Interviewer: The target is a bacterial STAS domain-containing protein.

Target sequence: MDVGNARENKQETTQMPPTESRIRVKRVDSVTQVEFLDRNILDEANIQVIGQEIEQLIQSEPNPRLLISFSGVEHLSSAALGTLIQVNNHVRNRNGQLRLANIDPQIYEVFVITRLNKLFSIHGTADEALKSFTK

Starting minibinder: SNMSKKELIKSYARQMAKATKGNEEYAEEYFKIFLEALPYAKEAIKAYRAMGANDFADLFKKILEDEDEDEDEDEDEDD

Predicted complex (target, then binder):
Amino acid sequence: MDVGNARENKQETTQMPPTESRIRVKRVDSVTQVEFLDRNILDEANIQVIGQEIEQLIQSEPNPRLLISFSGVEHLSSAALGTLIQVNNHVRNRNGQLRLANIDPQIYEVFVITRLNKLFSIHGTADEALKSFTK
Amino acid sequence: SNMSKKELIKSYARQMAKATKGNEEYAEEYFKIFLEALPYAKEAIKAYRAMGANDFADLFKKILEDEDEDEDEDEDEDD
């Protein structure tokens, strides 16, 4: 990182996230994989910034392939859930694919009860999700 | 119901968009799923609260109360 020696420099291929970012972004083949760095990252105060960062990733290429890993995430506030729904729609509007992975089993049970599991393509692990992207 | 499924979808999508501070476009997709959850509204309310999604829980609760209120025509608790 030429602007402050951030840890993102050590993982950079062609793209650098913002220096204050609370997400890790990496490319795996044609998939942009997002991970959260802190279990409290999806608090309402942070979700607006995270939503903007993810939206920039969606808009950075045609037909985005986006994987969001929820490792360490213990709750989803209404704001976070709304942002996730918006992300899903924007990916679909660009003819892309969204996959969710590593959702806490208690949160996943909520997705099933509320039928949100029918809205999203949900996978147990990031590796399983990566294999599910279609050409 | 007398309201067409399309009209019902649009009405609740508008309410969902307000609750999520989103737009109506993406809310319609969620609302199709929301309709599938409607027979389980009481469970869904509890689940959203357990997850921390209280605005969604309140929306479900309001919609469940509106369905009951339509049968009784009693809305005094809203004001």
């Amino acid at each position: 990182m030429d602007v402050g020696n951030a840890r993102e420099n050590k993982q950079e291929t062609t793209q650098m996230p913002p220096t204050e970012s609370r997400i890790r972004v990496k490319r795996v083949d044609s998939v942009t994989q997002v991970e959260f760095l802190d279990r409290n990252i999806l608090d309402e105060a942070n979700i607006q910034v995270i939503g903007q960062e993810i939206e920039q990733l969606i808009q950075s290429e045609p037909n985005p392939r986006l994987l969001i890993s929820f490792s360490g995430v213990e709750h989803l506030s209404s704001a976070a859930l709304g942002t996730l729904i918006q992300v899903n729609n924007h990916v679909r509007n660009r003819n892309g694919q969204l996959r969710l992975a590593n959702i806490d089993p208690q949160i996943y049970e909520v997705f099933v009860i509320t039928r949100l599991n029918k809205l999203f393509s949900i996978h147990g692990t990031a590796d399983e999700a990566l294999k599910s992207f279609t050409k | 119901s007398n309201m067409s499924k399309k009209e019902l979808i649009k009405s609740y999508a508008r309410q969902m968009a307000k609750a999520t501070k989103g737009n109506e476009e993406y809310a319609e997709e969620y609302f199709k799923i929301f309709l599938e959850a409607l027979p389980y509204a009481k469970e869904a309310i509890k689940a959203y609260r357990a997850m921390g999604a209280n605005d969604f829980a309140d929306l479900f609760k309001k919609i469940l109360e509106d369905e009951d209120e339509d049968e009784d025509e009693d809305e005094d608790e809203d004001d």

All structures and binding changes here are computational predictions, not experimental observations.

The first variant alters binder helix 1, where Y12 has no steady target contact and T20 grazes target G82. Does Y12->V with T20->F compromise predicted binding relative to the start?

Designer: Yes, it compromises it. No reliable pose emerges, so contacts can't explain the loss.

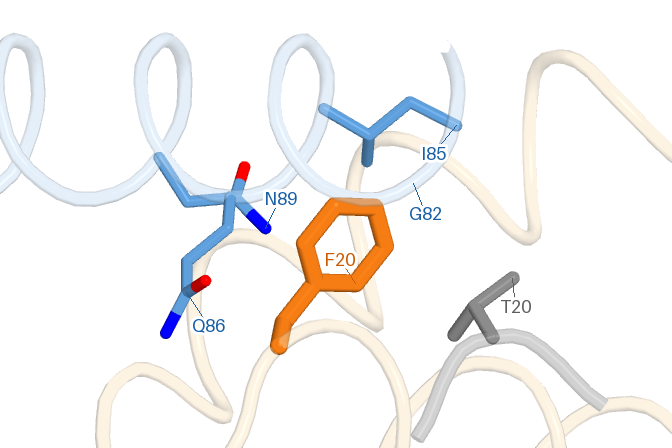
T20->F is overlaid on the earlier pose near target G82, I85 and Q86, with the old side chain gray, the new orange and target residues blue. Throughout, dashed lines are the polar contacts of just the one model drawn; the text follows the consensus of the predictions, so the two can differ.

Interviewer: Binder Y26 rests on target Q86 and N89, while M51 makes a backbone hydrogen bond with target L76 and nestles against L76, V110 and F111. True or false: Y26->Q with M51->A changes predicted binding very little.

Designer: False; predicted binding deteriorates. The pose is uncertain, but both swaps remove nonpolar bulk that probably helps cover the target.

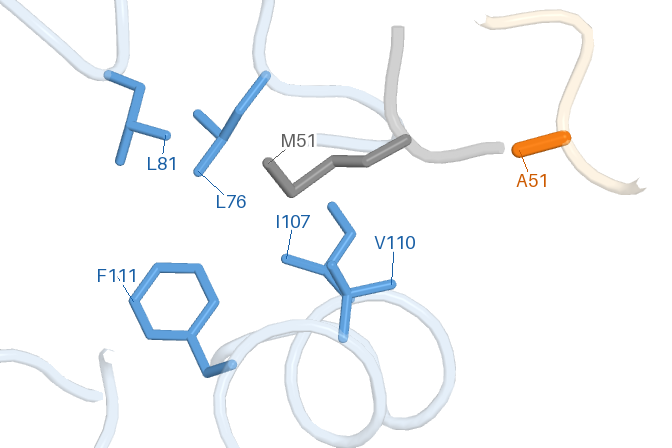
M51->A is overlaid on the earlier pose near target L76, V110 and F111.

Interviewer: Binder E36 forms a salt bridge with target K118, and A47 sits against target V110 and I113. Give me a call on E36->L with A47->G: keep, cut, or indifferent?

Designer: Cut; modelled binding worsens, with no dependable pose. Leucine cannot form that bridge, and glycine may loosen binder helix 3.

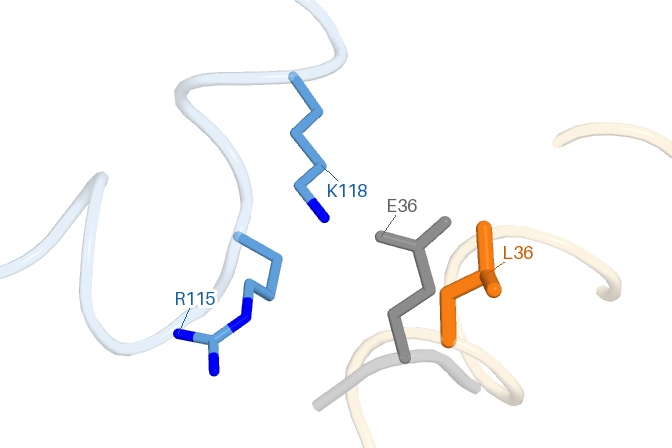
E36->L is overlaid on the earlier pose beside target R115 and K118.

Interviewer: In binder helix 2, E29 pairs with target R92, I33 meets target R115, and both touch target L119. Is predicted binding impaired by E29->I with I33->L?

Designer: Yes, impaired. The binder's placement is unclear; the lost charge pair or the reshaped packing could be responsible.

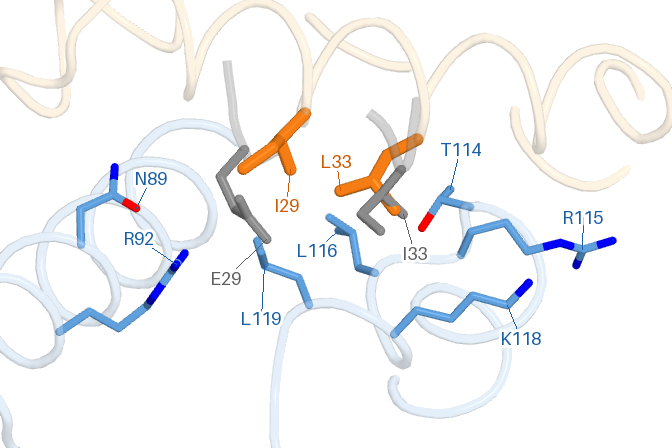
E29->I and I33->L appear with target R92, R115 and L119.

Interviewer: Binder Y30 leans on target I85, and M51 occupies the patch around target L76. Does the Y30->F, M51->I variant retain, exceed, or fall short of the start's predicted binding?

Designer: It retains it, so the start remains the best design so far. F30 meets target L116 and L119, while I51 keeps target L76 and V110 but loses F111 and the backbone bond. New hydrogen bonds, from binder N23 to target N93 and binder Y26 to the backbone of target I85, may compensate.

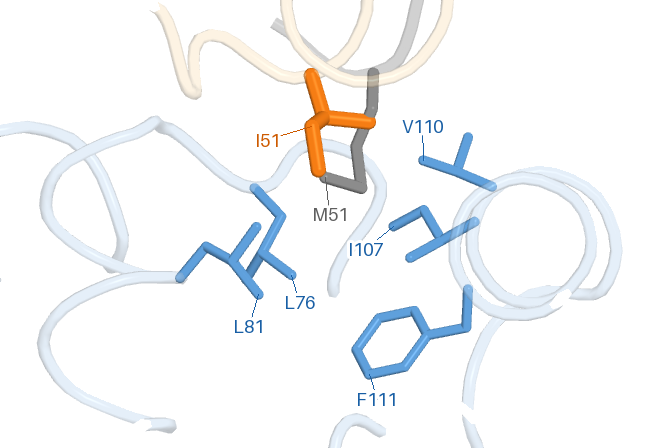
M51->I appears among target L76, V110 and F111.

Interviewer: Binder E36 pairs with target K118, and loop residue G52 skims target L76, S77 and S78. True or false: with E36->Y and G52->H, the binder is no longer expected to bind as well.

Designer: True, it is predicted to bind less well, without a clear pose. Tyrosine gives up the charge, and histidine may crowd the loop.

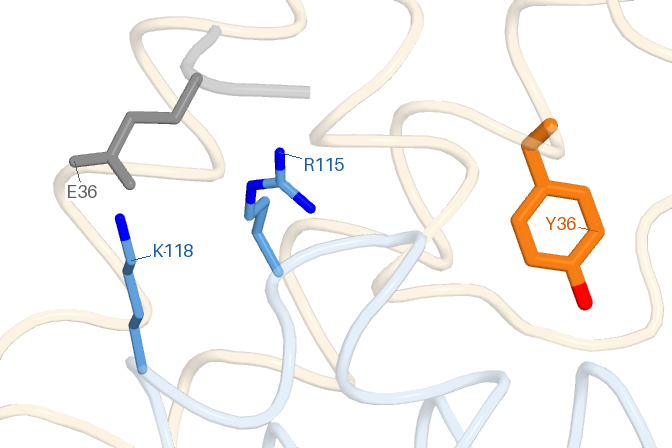
E36->Y is overlaid on the earlier pose near target R115 and K118.

Interviewer: Take binder Y26, against target Q86 and N89, and M51, against target L76, V110 and F111. Does Y26->M with M51->I compromise modelled binding?

Designer: Yes, it does, leaving no trustworthy pose. M51->I is tolerated alongside Y30->F, so suspicion falls on losing the Y26 ring, though that swap isn't isolated.

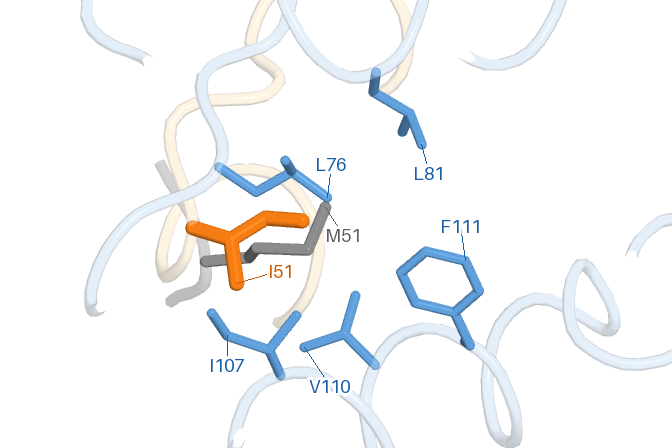
M51->I is shown with target L76, I107, V110 and F111.

Interviewer: Binder Y48 contacts target L81 and T114, and the D55 backbone hydrogen-bonds to target S78. True or false: Y48->T with D55->E changes computed binding very little.

Designer: False; computed binding deteriorates. The pose is unresolved, but threonine is probably too short to replace tyrosine's packing.

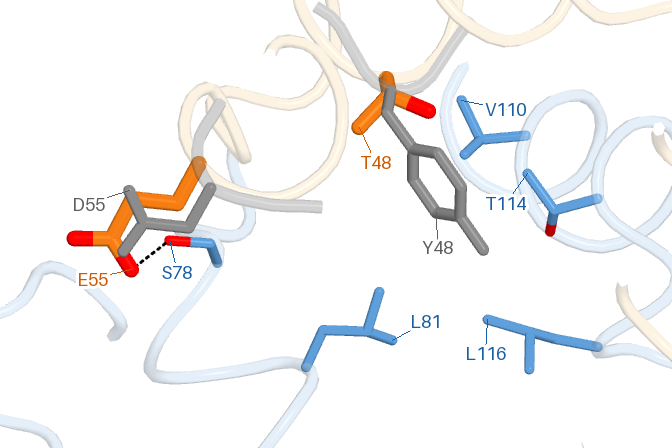
Y48->T and D55->E appear with target S78, L81 and T114.

Interviewer: Binder E29 bridges to target R92, and A47 faces target V110 and I113. Your call on E29->L with A47->S: keep, cut, or indifferent?

Designer: Cut; predicted binding worsens, and no convincing pose appears. Removing the acid or putting a hydroxyl against nonpolar side chains could each be costly.

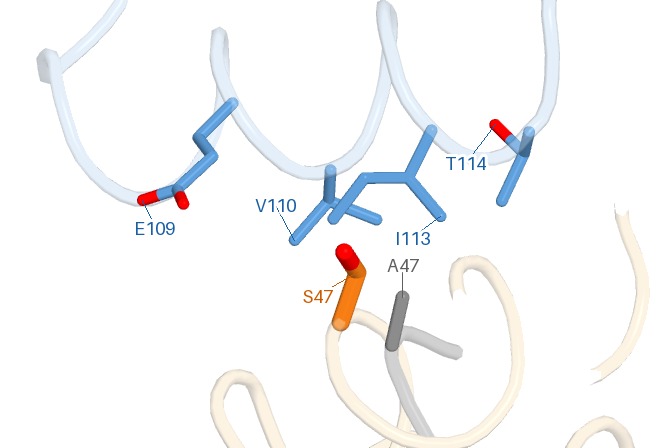
A47->S is overlaid on the earlier pose near target V110, I113 and T114.

Interviewer: Binder T20 brushes target G82, and D55, early in helix 4, holds target S78 through its backbone. Is predicted binding impaired by T20->F with D55->E?

Designer: Not at all; it's enhanced in the model, making this the best design so far. F20 lies against target S78 and G82, where glycine plausibly leaves room for a ring. E55 adds a hydrogen bond to target S78, despite approaching the like-charged target E44. Both swaps also occur in losing variants, which suggests their partners there are the problem.

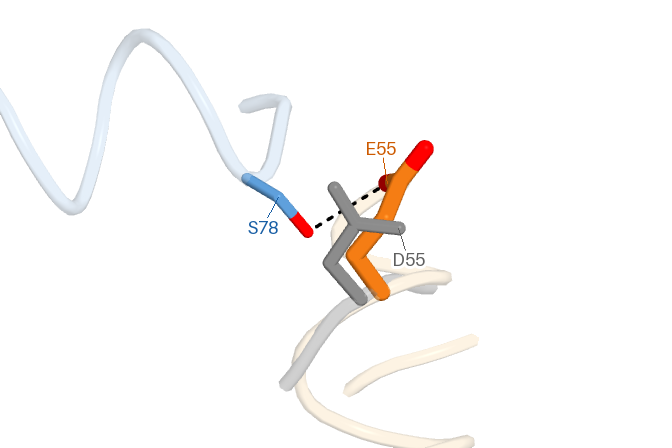
D55->E appears beside target S78.

Interviewer: In that new design, binder E29 pairs with target R92, and F56 presses on target S78, L81 and I85. Does E29->Y with F56->T retain, exceed, or fall short of its predicted binding?

Designer: It falls far short, with no settled pose. Sacrificing a salt bridge and a large hydrophobic contact together is the likely reason.

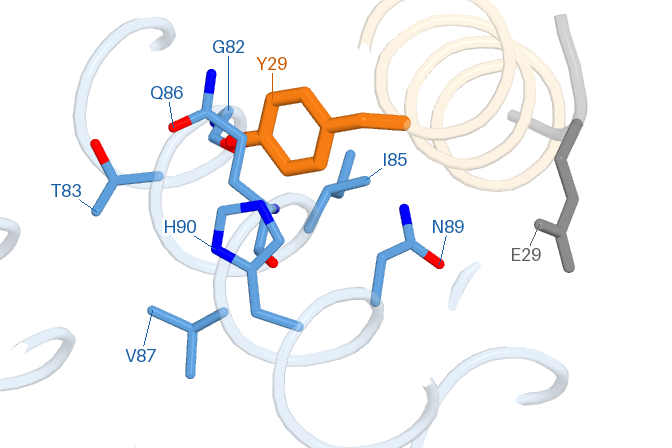
E29->Y is overlaid on the earlier pose with target I85, Q86 and N89.

Interviewer: Binder A47 sits against target V110 and I113, while A50 just reaches target H75. True or false: with A47->I and A50->H, predicted binding is no longer as good.

Designer: True, it's predicted to be far weaker. Placement is uncertain, but isoleucine may overfill a space that suits alanine.

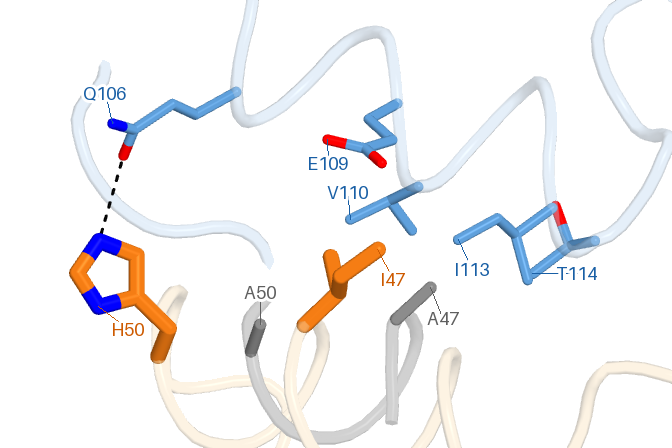
A47->I and A50->H appear near target E109, V110 and I113.

Interviewer: Binder loop residue K21 has no lasting target contact, and A50 grazes target H75. Does K21->G with A50->R compromise predicted binding?

Designer: No, it's a large predicted improvement, and both swaps carry forward. The G21 backbone hydrogen-bonds to target N93, while R50 only brushes target H75 and I113. Binder Y26 trades target H90 for R92, and binder Y40 and A53 lose some packing. Glycine's flexibility may let the loop approach the target, though arginine's share can't be separated.

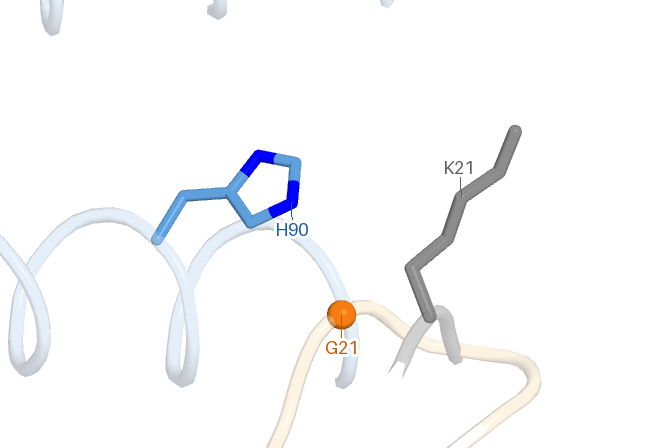
K21->G appears near target H90, with the old binder overlaid on the new pose.

Interviewer: Binder E36 now touches target R115 and bridges to K118, while binder D66 has no steady target contact. True or false: E36->D with D66->A changes modelled binding very little.

Designer: False; modelled binding improves, giving a new best design so far. D36 bridges to both target R115 and K118, and binder Y40 regains target R115, although binder E29 and Y48 shed some packing. The shorter acid may fit better between the positive charges, but D66->A could also contribute.

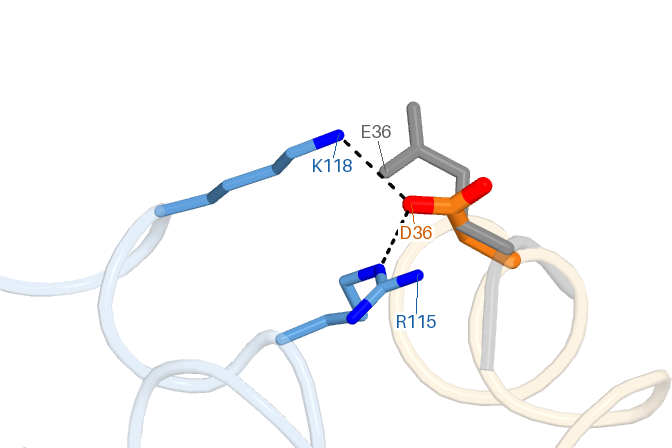
E36->D appears with target R115 and K118.

Interviewer: Binder E43 skims target I113, and F56 covers target S78, L81 and I85. Keep, cut, or indifferent on E43->Q with F56->I?

Designer: Cut; predicted binding worsens sharply. Q43 still skims target I113, but I56 only touches target S78, without the former backbone bond. Binder F20 and G21 also lose backbone bonds to target N89 and N93. The ring at 56 may help seat the whole binder.

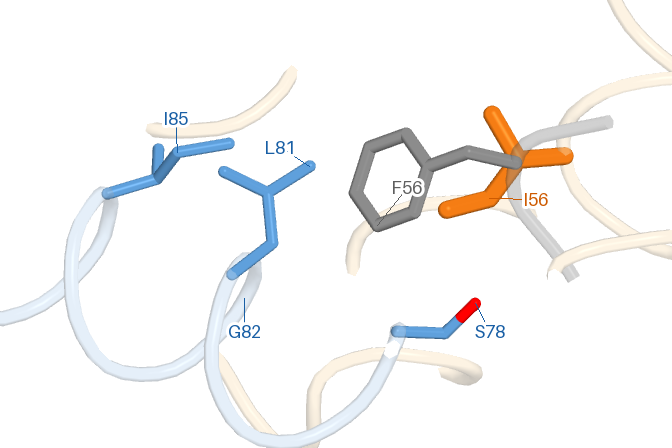
F56->I appears with target S78, L81 and I85.

Interviewer: Binder Y26 now lies against target N89 and R92 and hydrogen-bonds to N93, while binder A37 touches target T114. Is predicted binding impaired by Y26->K with A37->R?

Designer: Yes, severely, and no reliable pose remains. Both add positive charge near a positive stretch of the target, and arginine may not fit in alanine's place.

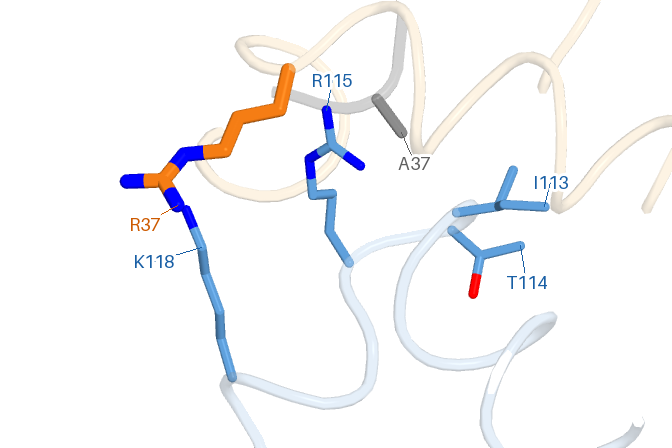
A37->R is overlaid on the earlier pose near target T114, R115 and K118.

Interviewer: Binder F20 now covers target G82, I85 and Q86, its backbone bonding to N89; binder Y26 engages target N89, R92 and N93. Does F20->T with Y26->L retain, exceed, or fall short of the predicted binding of the best design so far?

Designer: It falls far short. T20 merely grazes target G82 and Q86, and L26 keeps only target N89. Binder G21 and Y30 lose their hydrogen bonds to the target, suggesting that one or both rings brace this region.

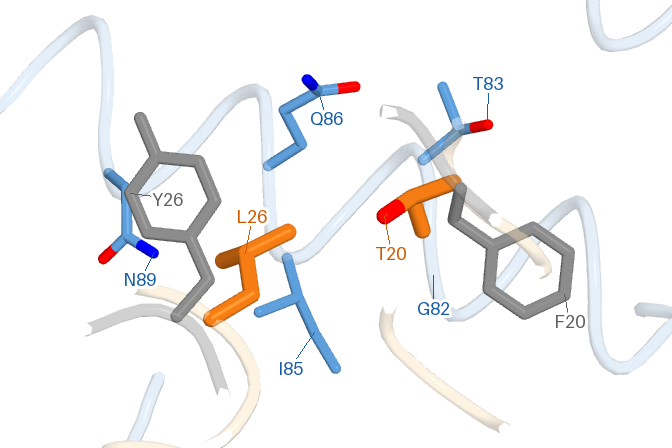
F20->T and Y26->L appear near target G82, Q86 and N89, with the old binder overlaid on the new pose.

Interviewer: Binder Y26 hydrogen-bonds to target N93, and R50 lightly contacts target H75, V110 and I113. True or false: with Y26->F and R50->N, the binder is no longer expected to bind as well.

Designer: True, it is predicted to bind far less well. Tyrosine's hydroxyl may matter, but with paired swaps and no clear pose, losing arginine could too.

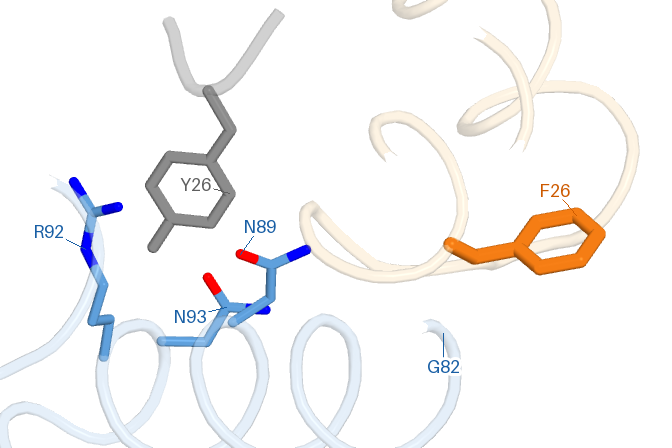
Y26->F is overlaid on the earlier pose near target N89, R92 and N93.

Interviewer: The backbone of binder G21 bonds to target N93, and binder E43 brushes target I113. Does G21->S with E43->Q compromise predicted binding?

Designer: Yes, greatly. S21 loses that bond and only skims target Q86 and N89, while binder F20 loses its bond to target N89. The loop may need a shape that glycine adopts more easily. Q43 keeps its light contact, but both variants carrying it fare poorly, so it may share the blame.

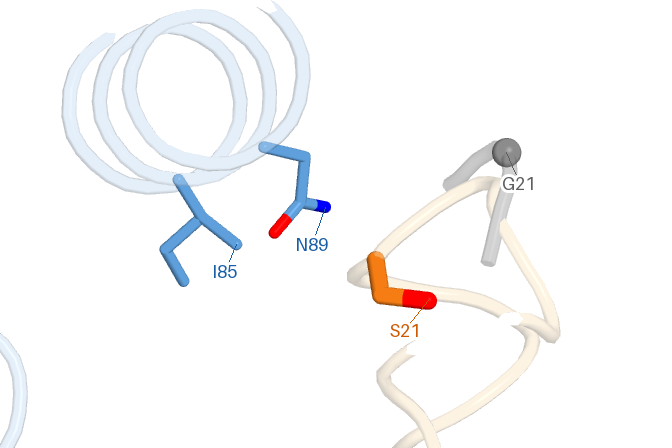
G21->S appears near target I85 and N89, with the old binder overlaid on the new pose.

Interviewer: Which design comes out best overall?

Designer: The one carrying T20->F, K21->G, E36->D, A50->R, D55->E and D66->A. It is predicted to bind far better than the start, with a confidently modelled interface.

Final sequence: SNMSKKELIKSYARQMAKAFGGNEEYAEEYFKIFLDALPYAKEAIKAYRRMGANEFADLFKKILEAEDEDEDEDEDEDD

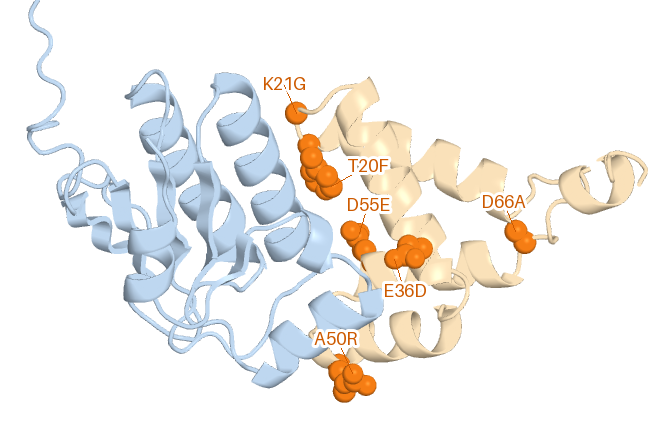
The final complex shows the target in pale blue and the binder in pale orange, with side chains that differ from the start as orange spheres.

Interviewer: What does this target want from a binder?

Designer: Since the swaps come in pairs, single-position preferences are inferences. The predictions favor aromatic rings along the target helix running from S78 to N93: binder F56 over target L81 and I85, binder F20 over target G82, and binder Y26 reaching target N93. They favor glycine at binder 21, whose backbone also bonds to that asparagine.

Binder M51 fills the hydrophobic patch of target L76, I107, V110 and F111, though isoleucine is tolerated in one pairing. Nearby, the backbone of binder residues 53 to 56 holds target S78. Acids suit the target's basic residues, with binder E29 facing target R92 and binder D36 facing target R115 and K118. Alanine suits the close approaches of binder 37 to target T114 and binder 47 to target V110 and I113.

On the binder, the predictions argue against trading away the rings at 20, 26, 48 and 56, neutralizing 29 or 36, placing positive charge at 26 or 37, resizing 47, or giving 21 a side chain.